User: What surface of the target does the binder cover?

Reply: The patch in question lies on a Holliday junction resolvase from Saprospira, or possibly one domain of it. It spans helices and neighbouring loops, where lysines and arginines mix with leucines, alanines and glycines.

User: The target sequence is MRKILIAVIGKPASVQSNGKRRERWKGEIRKEAKKILAKRKDLPSEKEMELSISYYYHRETDLDTDNIIKPIQDALNGAVYLDDKQVKKVSAHGRNIYDIQDIRGAKAYLIRCFQEAFRQEKDFISITIEAYELQTRLS

The starting binder, a nanobody numbered sequentially along its chain, is EVQLVESGGGLVQTGDSLRLSCAASGSILDDDLMAWFRQAPGKQRELVARVVGDGDTVYADFAKVRFTISRDTAKQTVYLQMSSLRPEDTAVYYCAVWSDSGLYWGQGTQVTVSS

Structure prediction before any mutation:
């Protein structure tokens, strides 16, 4: 399965955000996922998935990285996969946008989002979805 | 909220045609994605066809030649024209809508193709 990359400008909602804030944020993710779904005949996928989230912030943030996972995971249900149980690995990390010094090798789409967010002094999120590889080593 | 109602299923013979309809209630945007899925007994639900906007369509390989998806935006309705039906097309056919507010499914309509 080809890797999926979604980038959204803005501060993510957390599980502790009010319901209206969470649904608006999920809607932003769904808008981007819908564009991908329109072009891909292999989605939604039945495969097991790995979800990787990068939150790029401009200022010190009190958002816990684990609290931003569930709204994003819920928003992808039905577009990328049919059941949250397909997600076998989830990672999330926060990165200060001013610590980014090298963009070589990044996809053009991600670079455009980074530059736009930097110019507007806004946060952004990147979301990568890919097939989960069977893990046979105890670790 | 979006509610979906499928119709047009039934029992037919190999080689017959059927037209499925799915009417949506509530707000659907022109760029929302509408689709047909099917699920045969003991199998996973699979995409049949989908359409977004003014007719940007995707078909599963088994459907490309024999099935046509279409959309009437004014009626908020999506259709699946099925031709040259085969016993392996026997399944429950589900309508789906992807919108900014979420994923919505219909109740399904049974299509049974006898040999």
């Amino acid at each position: 399965m080809r890797k999926i990359l979604i980038a959204v400008i803005g501060k993510p909602a957390s599980v502790q955000s009010n319901g209206k804030r969470r649904e608006r944020w999920k809607g932003e993710i769904r808008k981007e996922a819908k564009k991908i779904l329109a072009k891909r005949k292999d989605l939604p996928s039945e495969k097991e998935m790995e979800l990787s989230i990068s939150y790029y912030y401009h200022r010190e943030t009190d958002l816990d990285t684990d609290n931003i996972i569930k709204p994003i995971q819920d928003a992808l249900n039905g577009a990328v996969y049919l059941d949250d149980k397909q997600v076998k690995k989830v990672s999330a990390h926060g990165r200060n946008i001013y610590d980014i010094q090298d963009i070589r090798g990044a996809k053009a789409y991600l670079i455009r989002c980074f530059q736009e967010a930097f110019r507007q002094e806004k946060d952004f999120i990147s979301i990568t979805i890919e097939a989960y590889e069977l893990q046979t080593r105890l670790s | 909220e979006v509610q979906l109602v499928e119709s047009g299923g039934g029992l037919v013979q190999t080689g017959d045609s059927l037209r499925l309809s799915c009417a949506a209630s509530g707000s659907i945007l022109d760029d929302d994605l509408m689709a047909w899925f099917r699920q045969a007994p003991g199998k996973q639900r699979e995409l049949v066809a989908r359409v977004v906007g003014d007719g940007d369509t995707v078909y599963a390989d088994f459907a490309k030649v024999r099935f046509t998806i279409s959309r009437d935006t004014a009626k908020q309705t999506v259709y699946l024209q099925m031709s040259s039906l085969r016993p392996e097309d026997t399944a429950v056919y589900y309508c789906a809508v992807w919108s900014d507010s979420g994923l919505y499914w219909g109740q399904g309509t049974q299509v049974t193709v006898s040999s």

How do I judge changes to it?

Reply: Compare each design with the parent, the best design so far. Every structure and effect here comes from a prediction of the interface, not from a measurement. The starting binder has no reliable placement on the target.

User: True or false: R50Y with L103D makes the nanobody a weaker binder.

Reply: True, it is predicted to be weaker. The binder trades a CDR2 arginine for an aromatic ring and a CDR3 leucine for an acid. Neither parent nor variant docks convincingly, so contacts cannot explain the drop.

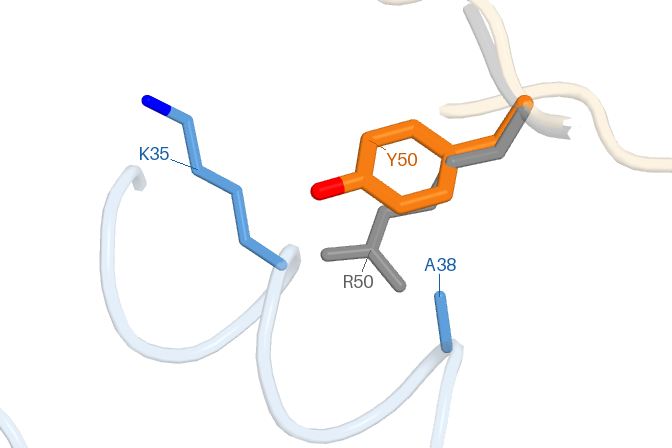
R50Y near target K35 and A38, with the old binder laid onto the new pose; close-ups show old side chains in gray, new ones in orange and target residues in blue. In every panel, a dashed line is a polar contact in that particular model; a bond that most other predictions lack is treated as absent in the text.

User: With D100L and S101N, is binding tightened or loosened?

Reply: Loosened, by the look of the prediction. Both sit in CDR3. Losing an acid could be costly against a basic surface, but without a dependable pose that is a guess.

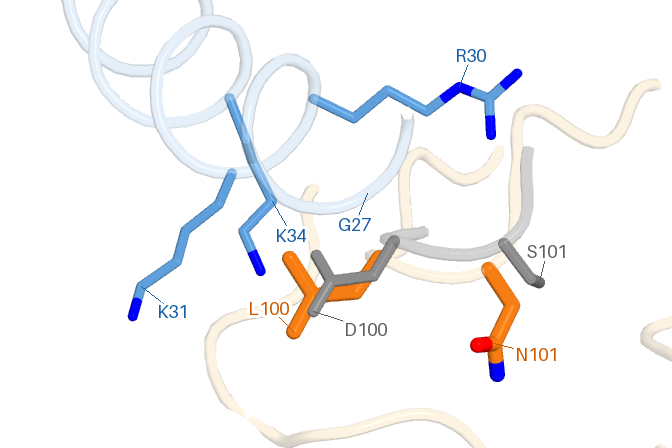
D100L and S101N with target G27, R30, K31 and K34.

User: With D31Y and S99D, does the binder become less sticky?

Reply: Yes, it is modelled as less sticky. CDR1 loses an acid and CDR3 gains one, preserving net charge, and the binder still finds no settled position.

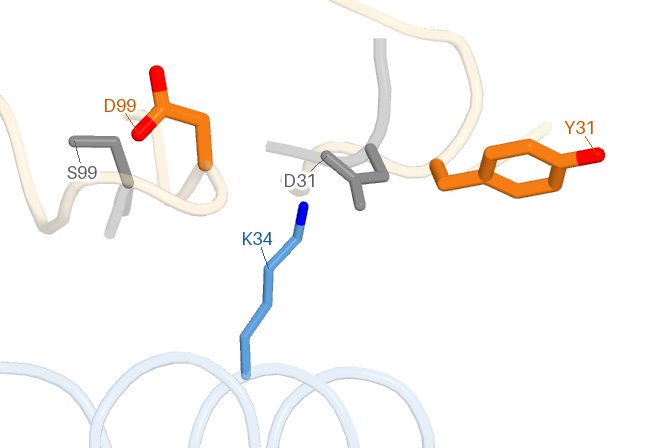
D31Y and S99D beside target K34.

User: In the model, do R50I and W98R tighten or loosen the complex?

Reply: They loosen the modelled complex. CDR2 loses a positive charge, while CDR3 gains one in place of a large ring. The placement remains too uncertain to blame either.

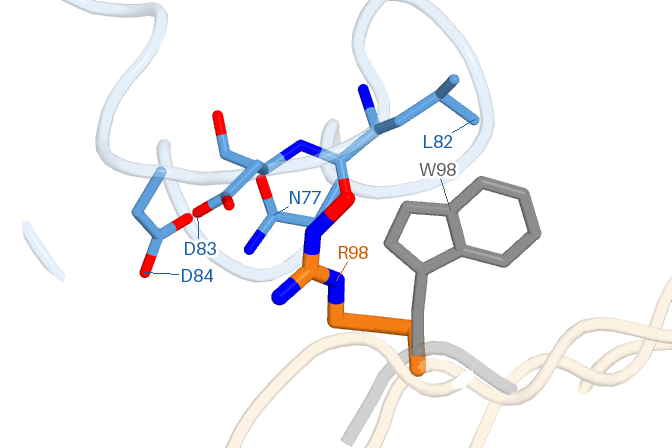
W98R near target N77, L82, D83 and D84, with the old binder laid onto the new pose.

User: What is your best estimate: does V58E strengthen, weaken or preserve binding?

Reply: It weakens it, by the computed estimate. An acid replaces a small hydrophobic side chain in CDR2. No trustworthy contacts emerge, but extra negative charge alone is apparently not enough.

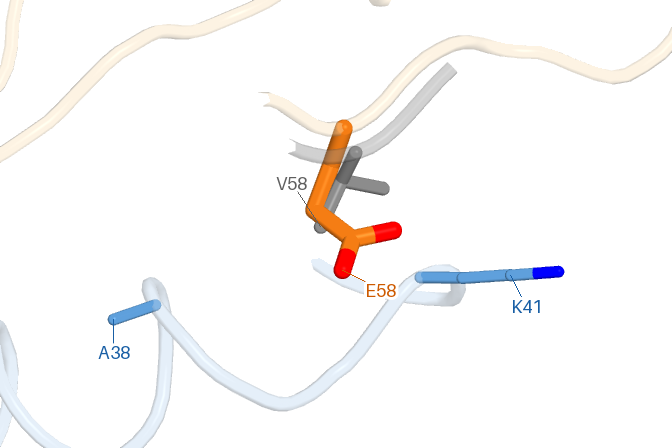
V58E with target A38 and K41.

User: Should I expect L33R and Y59F to leave binding intact, or change it?

Reply: Expect a change for the worse. A CDR1 leucine becomes charged and a CDR2 tyrosine loses its hydroxyl. With the docking unresolved, the cause is unclear.

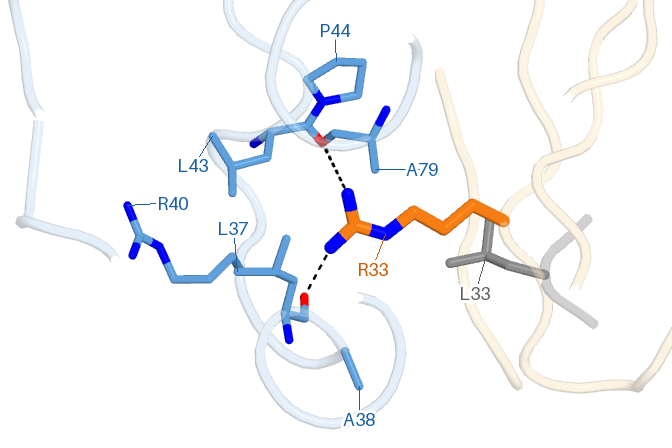
L33R with target L37, A38, R40, L43, P44 and A79.

User: True or false: R50L with G102D weakens binding.

Reply: True, according to the prediction. CDR2 swaps arginine for leucine and CDR3 swaps a flexible glycine for an acid, with no credible pose to interpret. The starting binder remains the parent.

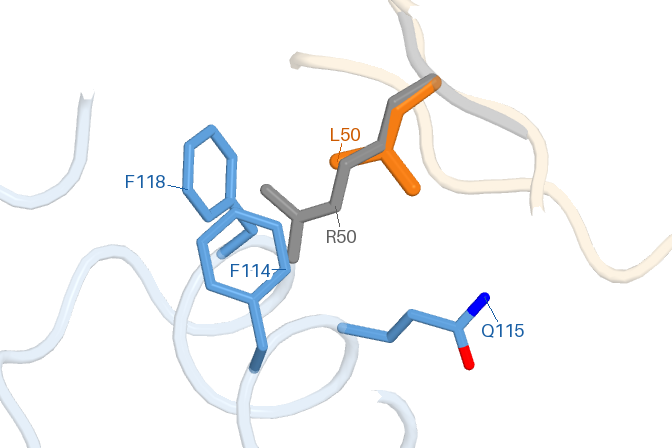
R50L near target F114, Q115 and F118, with the old binder laid onto the new pose.

User: With Y59H and W98Y, is binding tightened or loosened?

Reply: Greatly tightened in the prediction, and a well-defined pose appears. The binder's Y98, in CDR3, lies against target R30, A33, K34, G78 and A79, and hydrogen bonds to the backbone of A75. H59, in CDR2, makes no consistent target contact. Tyrosine is smaller than tryptophan and has a hydroxyl at its tip, which may suit this niche between helix and loop. That points to Y98, although the changes come together. Both carry forward into the new parent.

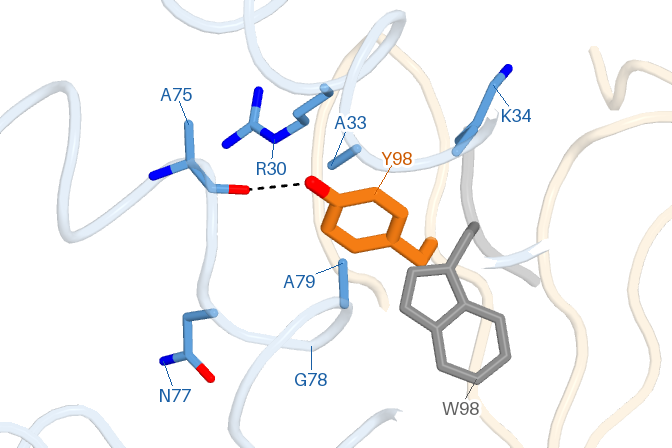
W98Y with target R30, A33, K34, A75, N77, G78 and A79.

User: With L29M and Y98G, does the binder become less sticky?

Reply: Yes, it is predicted to be far less sticky, and the defined pose is lost. The binder's L29, in CDR1, only grazes target K34 in the parent. Glycine at 98 removes both ring and hydroxyl, making it the likelier cause.

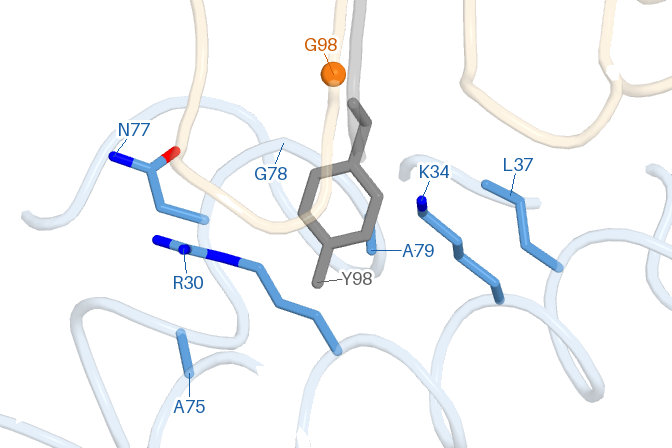
Y98G with target R30, K34, L37, A75, N77, G78 and A79.

User: Do Y98I and G102P tighten or loosen the modelled complex?

Reply: They loosen it greatly, leaving no reliable pose. Isoleucine cannot reproduce the tyrosine's flat face or its bond to target A75. The binder's G102 only brushes target R30, but proline could also distort CDR3.

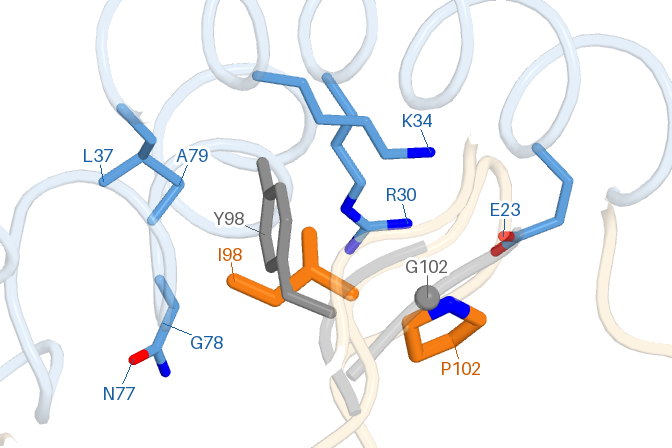
Y98I and G102P with target E23, R30, K34, L37, N77, G78 and A79.

User: By your best estimate, do D30S and Y98L strengthen, weaken or preserve binding?

Reply: They weaken it sharply, by the computed estimate, and the placement becomes uncertain. The binder's D30, in CDR1, has no lasting target contact in the parent, so suspicion falls on the loss of Y98's packing and hydrogen bond.

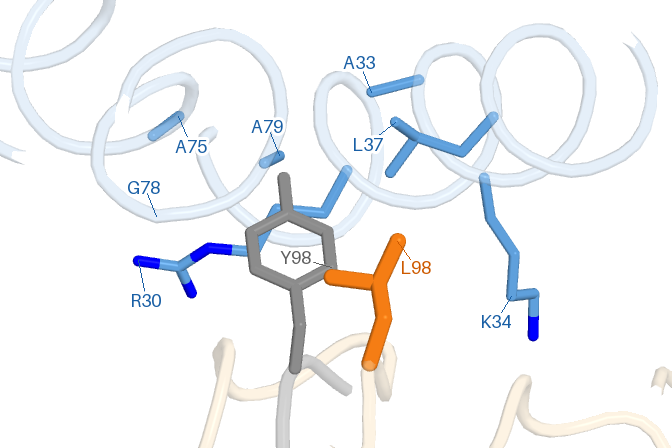
Y98L with target R30, A33, K34, A75, G78 and A79.

User: Should I expect L29R and G102D to leave binding intact?

Reply: No, expect a large change for the worse, with the pose lost even though Y98 remains. The binder's L29 and G102 only skim target K34 and R30, respectively, so lost contacts explain little. Arginine near K34 might be repelled, or CDR3 might need its glycine.

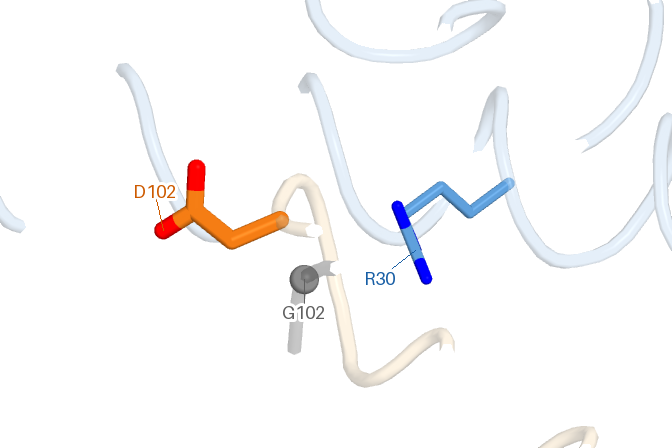
G102D beside target R30.

User: True or false: D56N makes it a weaker binder.

Reply: False, it is predicted to be stronger. In CDR2, D56 has only glancing contact with target A38 and K41, whereas N56 rests against A38 and hydrogen bonds to its backbone. An amide can donate a hydrogen bond to a backbone carbonyl, which a charged aspartate cannot, and that plausibly explains the gain. This design becomes the parent.

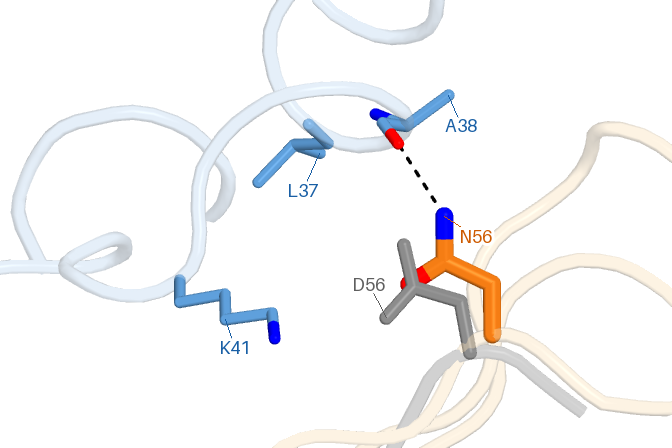
D56N with target L37, A38 and K41.

User: With S99G and L103F, is binding tightened or loosened?

Reply: Tightened, as modelled. In CDR3, L103 touches only target G78, while F103 spreads across N77, G78 and L82. Position 99 stays in faint contact with R30 and K34. Elsewhere, the binder's framework F37 gains packing against target P44, and its R50 against target L37. The broader ring probably covers the loop better, though glycine may help CDR3 settle. Both changes carry forward.

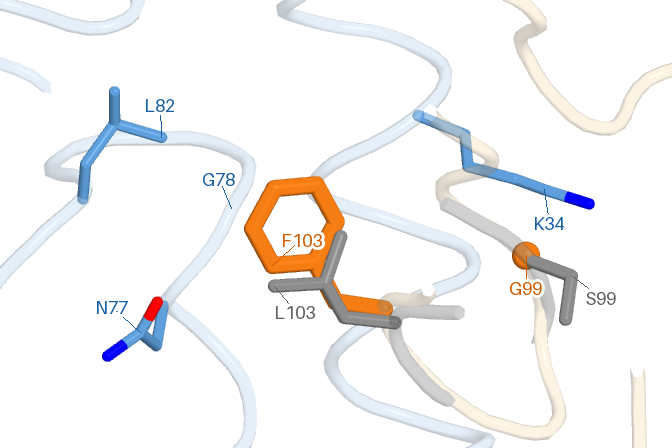
L103F and S99G with target K34, N77, G78 and L82.

User: With R50Q and F103A, does the binder become less sticky?

Reply: Yes, much less sticky in the prediction. The binder's R50 packs against target L37 and hydrogen bonds to the backbone of L37, R40 and L43. The shorter Q50 bonds to the backbone of L37 and A38 instead. A103 keeps only G78 of the ring's partners.

The binder also loses Y98's bond to A75, D100's salt bridge with K34 and F37's contact with L82. New contacts, from binder D31 to target K34, F37 to L43 and Q44 to E46, apparently do not compensate. Either change, or both, could be responsible.

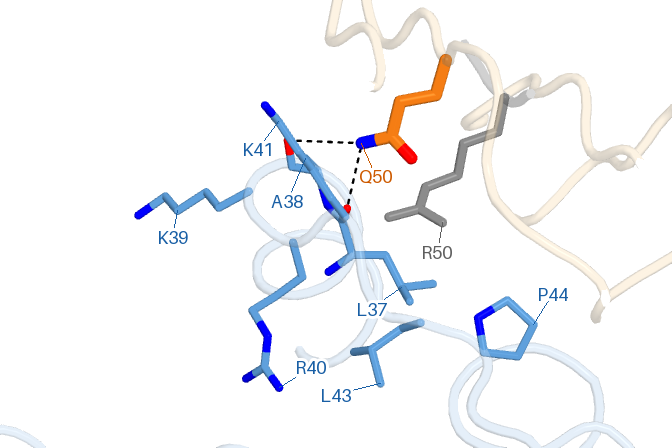
R50Q with target L37, A38, K39, R40, K41, L43 and P44.

User: In the model, does Y98F tighten or loosen the complex?

Reply: It loosens the modelled complex. Removing just the hydroxyl eliminates the bond to target A75, and the ring keeps only L37 and A79, leaving R30, A33, K34 and G78. The binder shifts: its F37 and F103 lose target L82, and its R50 loses the bond to L43. It picks up contacts from L33 to target A38, F37 to L43 and Q44 to E46. The hydroxyl seems to hold the ring, and with it the binder, in position.

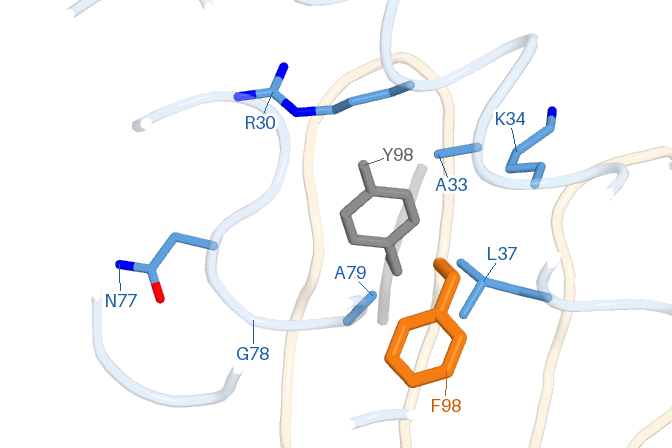
Y98F with target R30, A33, K34, L37, N77, G78 and A79.

User: What is your best estimate for Y98L alone: stronger, weaker or preserved binding?

Reply: Far weaker, by the computed estimate, with no dependable pose left. Leucine offers neither the bond to target A75 nor a flat ring between helix and loop. Since phenylalanine costs less, the ring itself probably contributes alongside the hydroxyl.

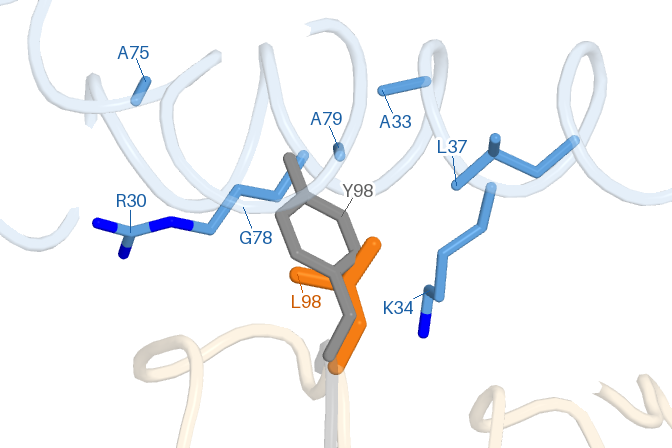
Y98L with target R30, A33, K34, L37, A75, G78 and A79.

User: Which design is best overall?

Reply: The one carrying D56N, Y59H, W98Y, S99G and L103F. It is predicted to bind far better than the start, with a confidently modelled interface.

Its sequence is EVQLVESGGGLVQTGDSLRLSCAASGSILDDDLMAWFRQAPGKQRELVARVVGDGNTVHADFAKVRFTISRDTAKQTVYLQMSSLRPEDTAVYYCAVYGDSGFYWGQGTQVTVSS

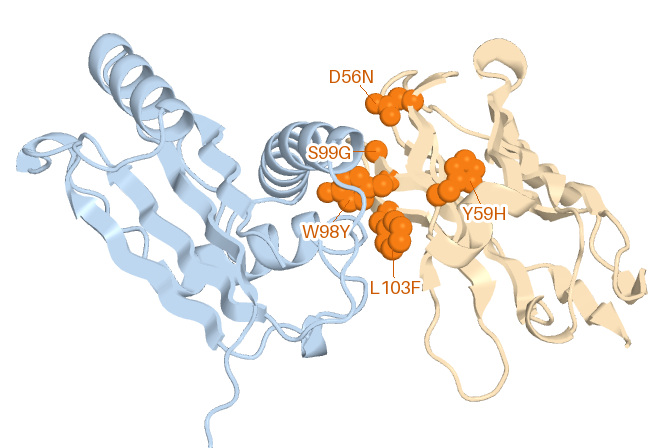
The whole final complex, with the target pale blue, the binder pale orange and side chains that differ from the start as orange spheres.

User: So what does this target want from a binder?

Reply: Above all, the predictions favor tyrosine at binder position 98, with its ring between the target's R30 to L37 helix stretch and the G78 and A79 loop, and its hydroxyl reaching the A75 backbone. They also favor arginine at 50, bonding to the backbone of target L37, R40 and L43, and phenylalanine at 103, covering N77, G78 and L82, though neither is tested alone. Asparagine is preferred to aspartate at 56, even if its bond to A38 is not among the final model's main contacts.

Around these, the binder's acidic D31, D32 and D100 form salt bridges with target K34, and D100 also meets R30 and K31. Hydrophobic side chains complete the modelled interface: binder L33 on target K34 and L37, F37 on P44 and L82, V52 on A38, and V58 on K41.

The predictions argue against phenylalanine, aliphatic side chains or glycine at 98, and against shortening 50 and 103 together. They also discourage adding acids merely because the surface is basic, since every design that introduces one fares worse, albeit mostly alongside other changes.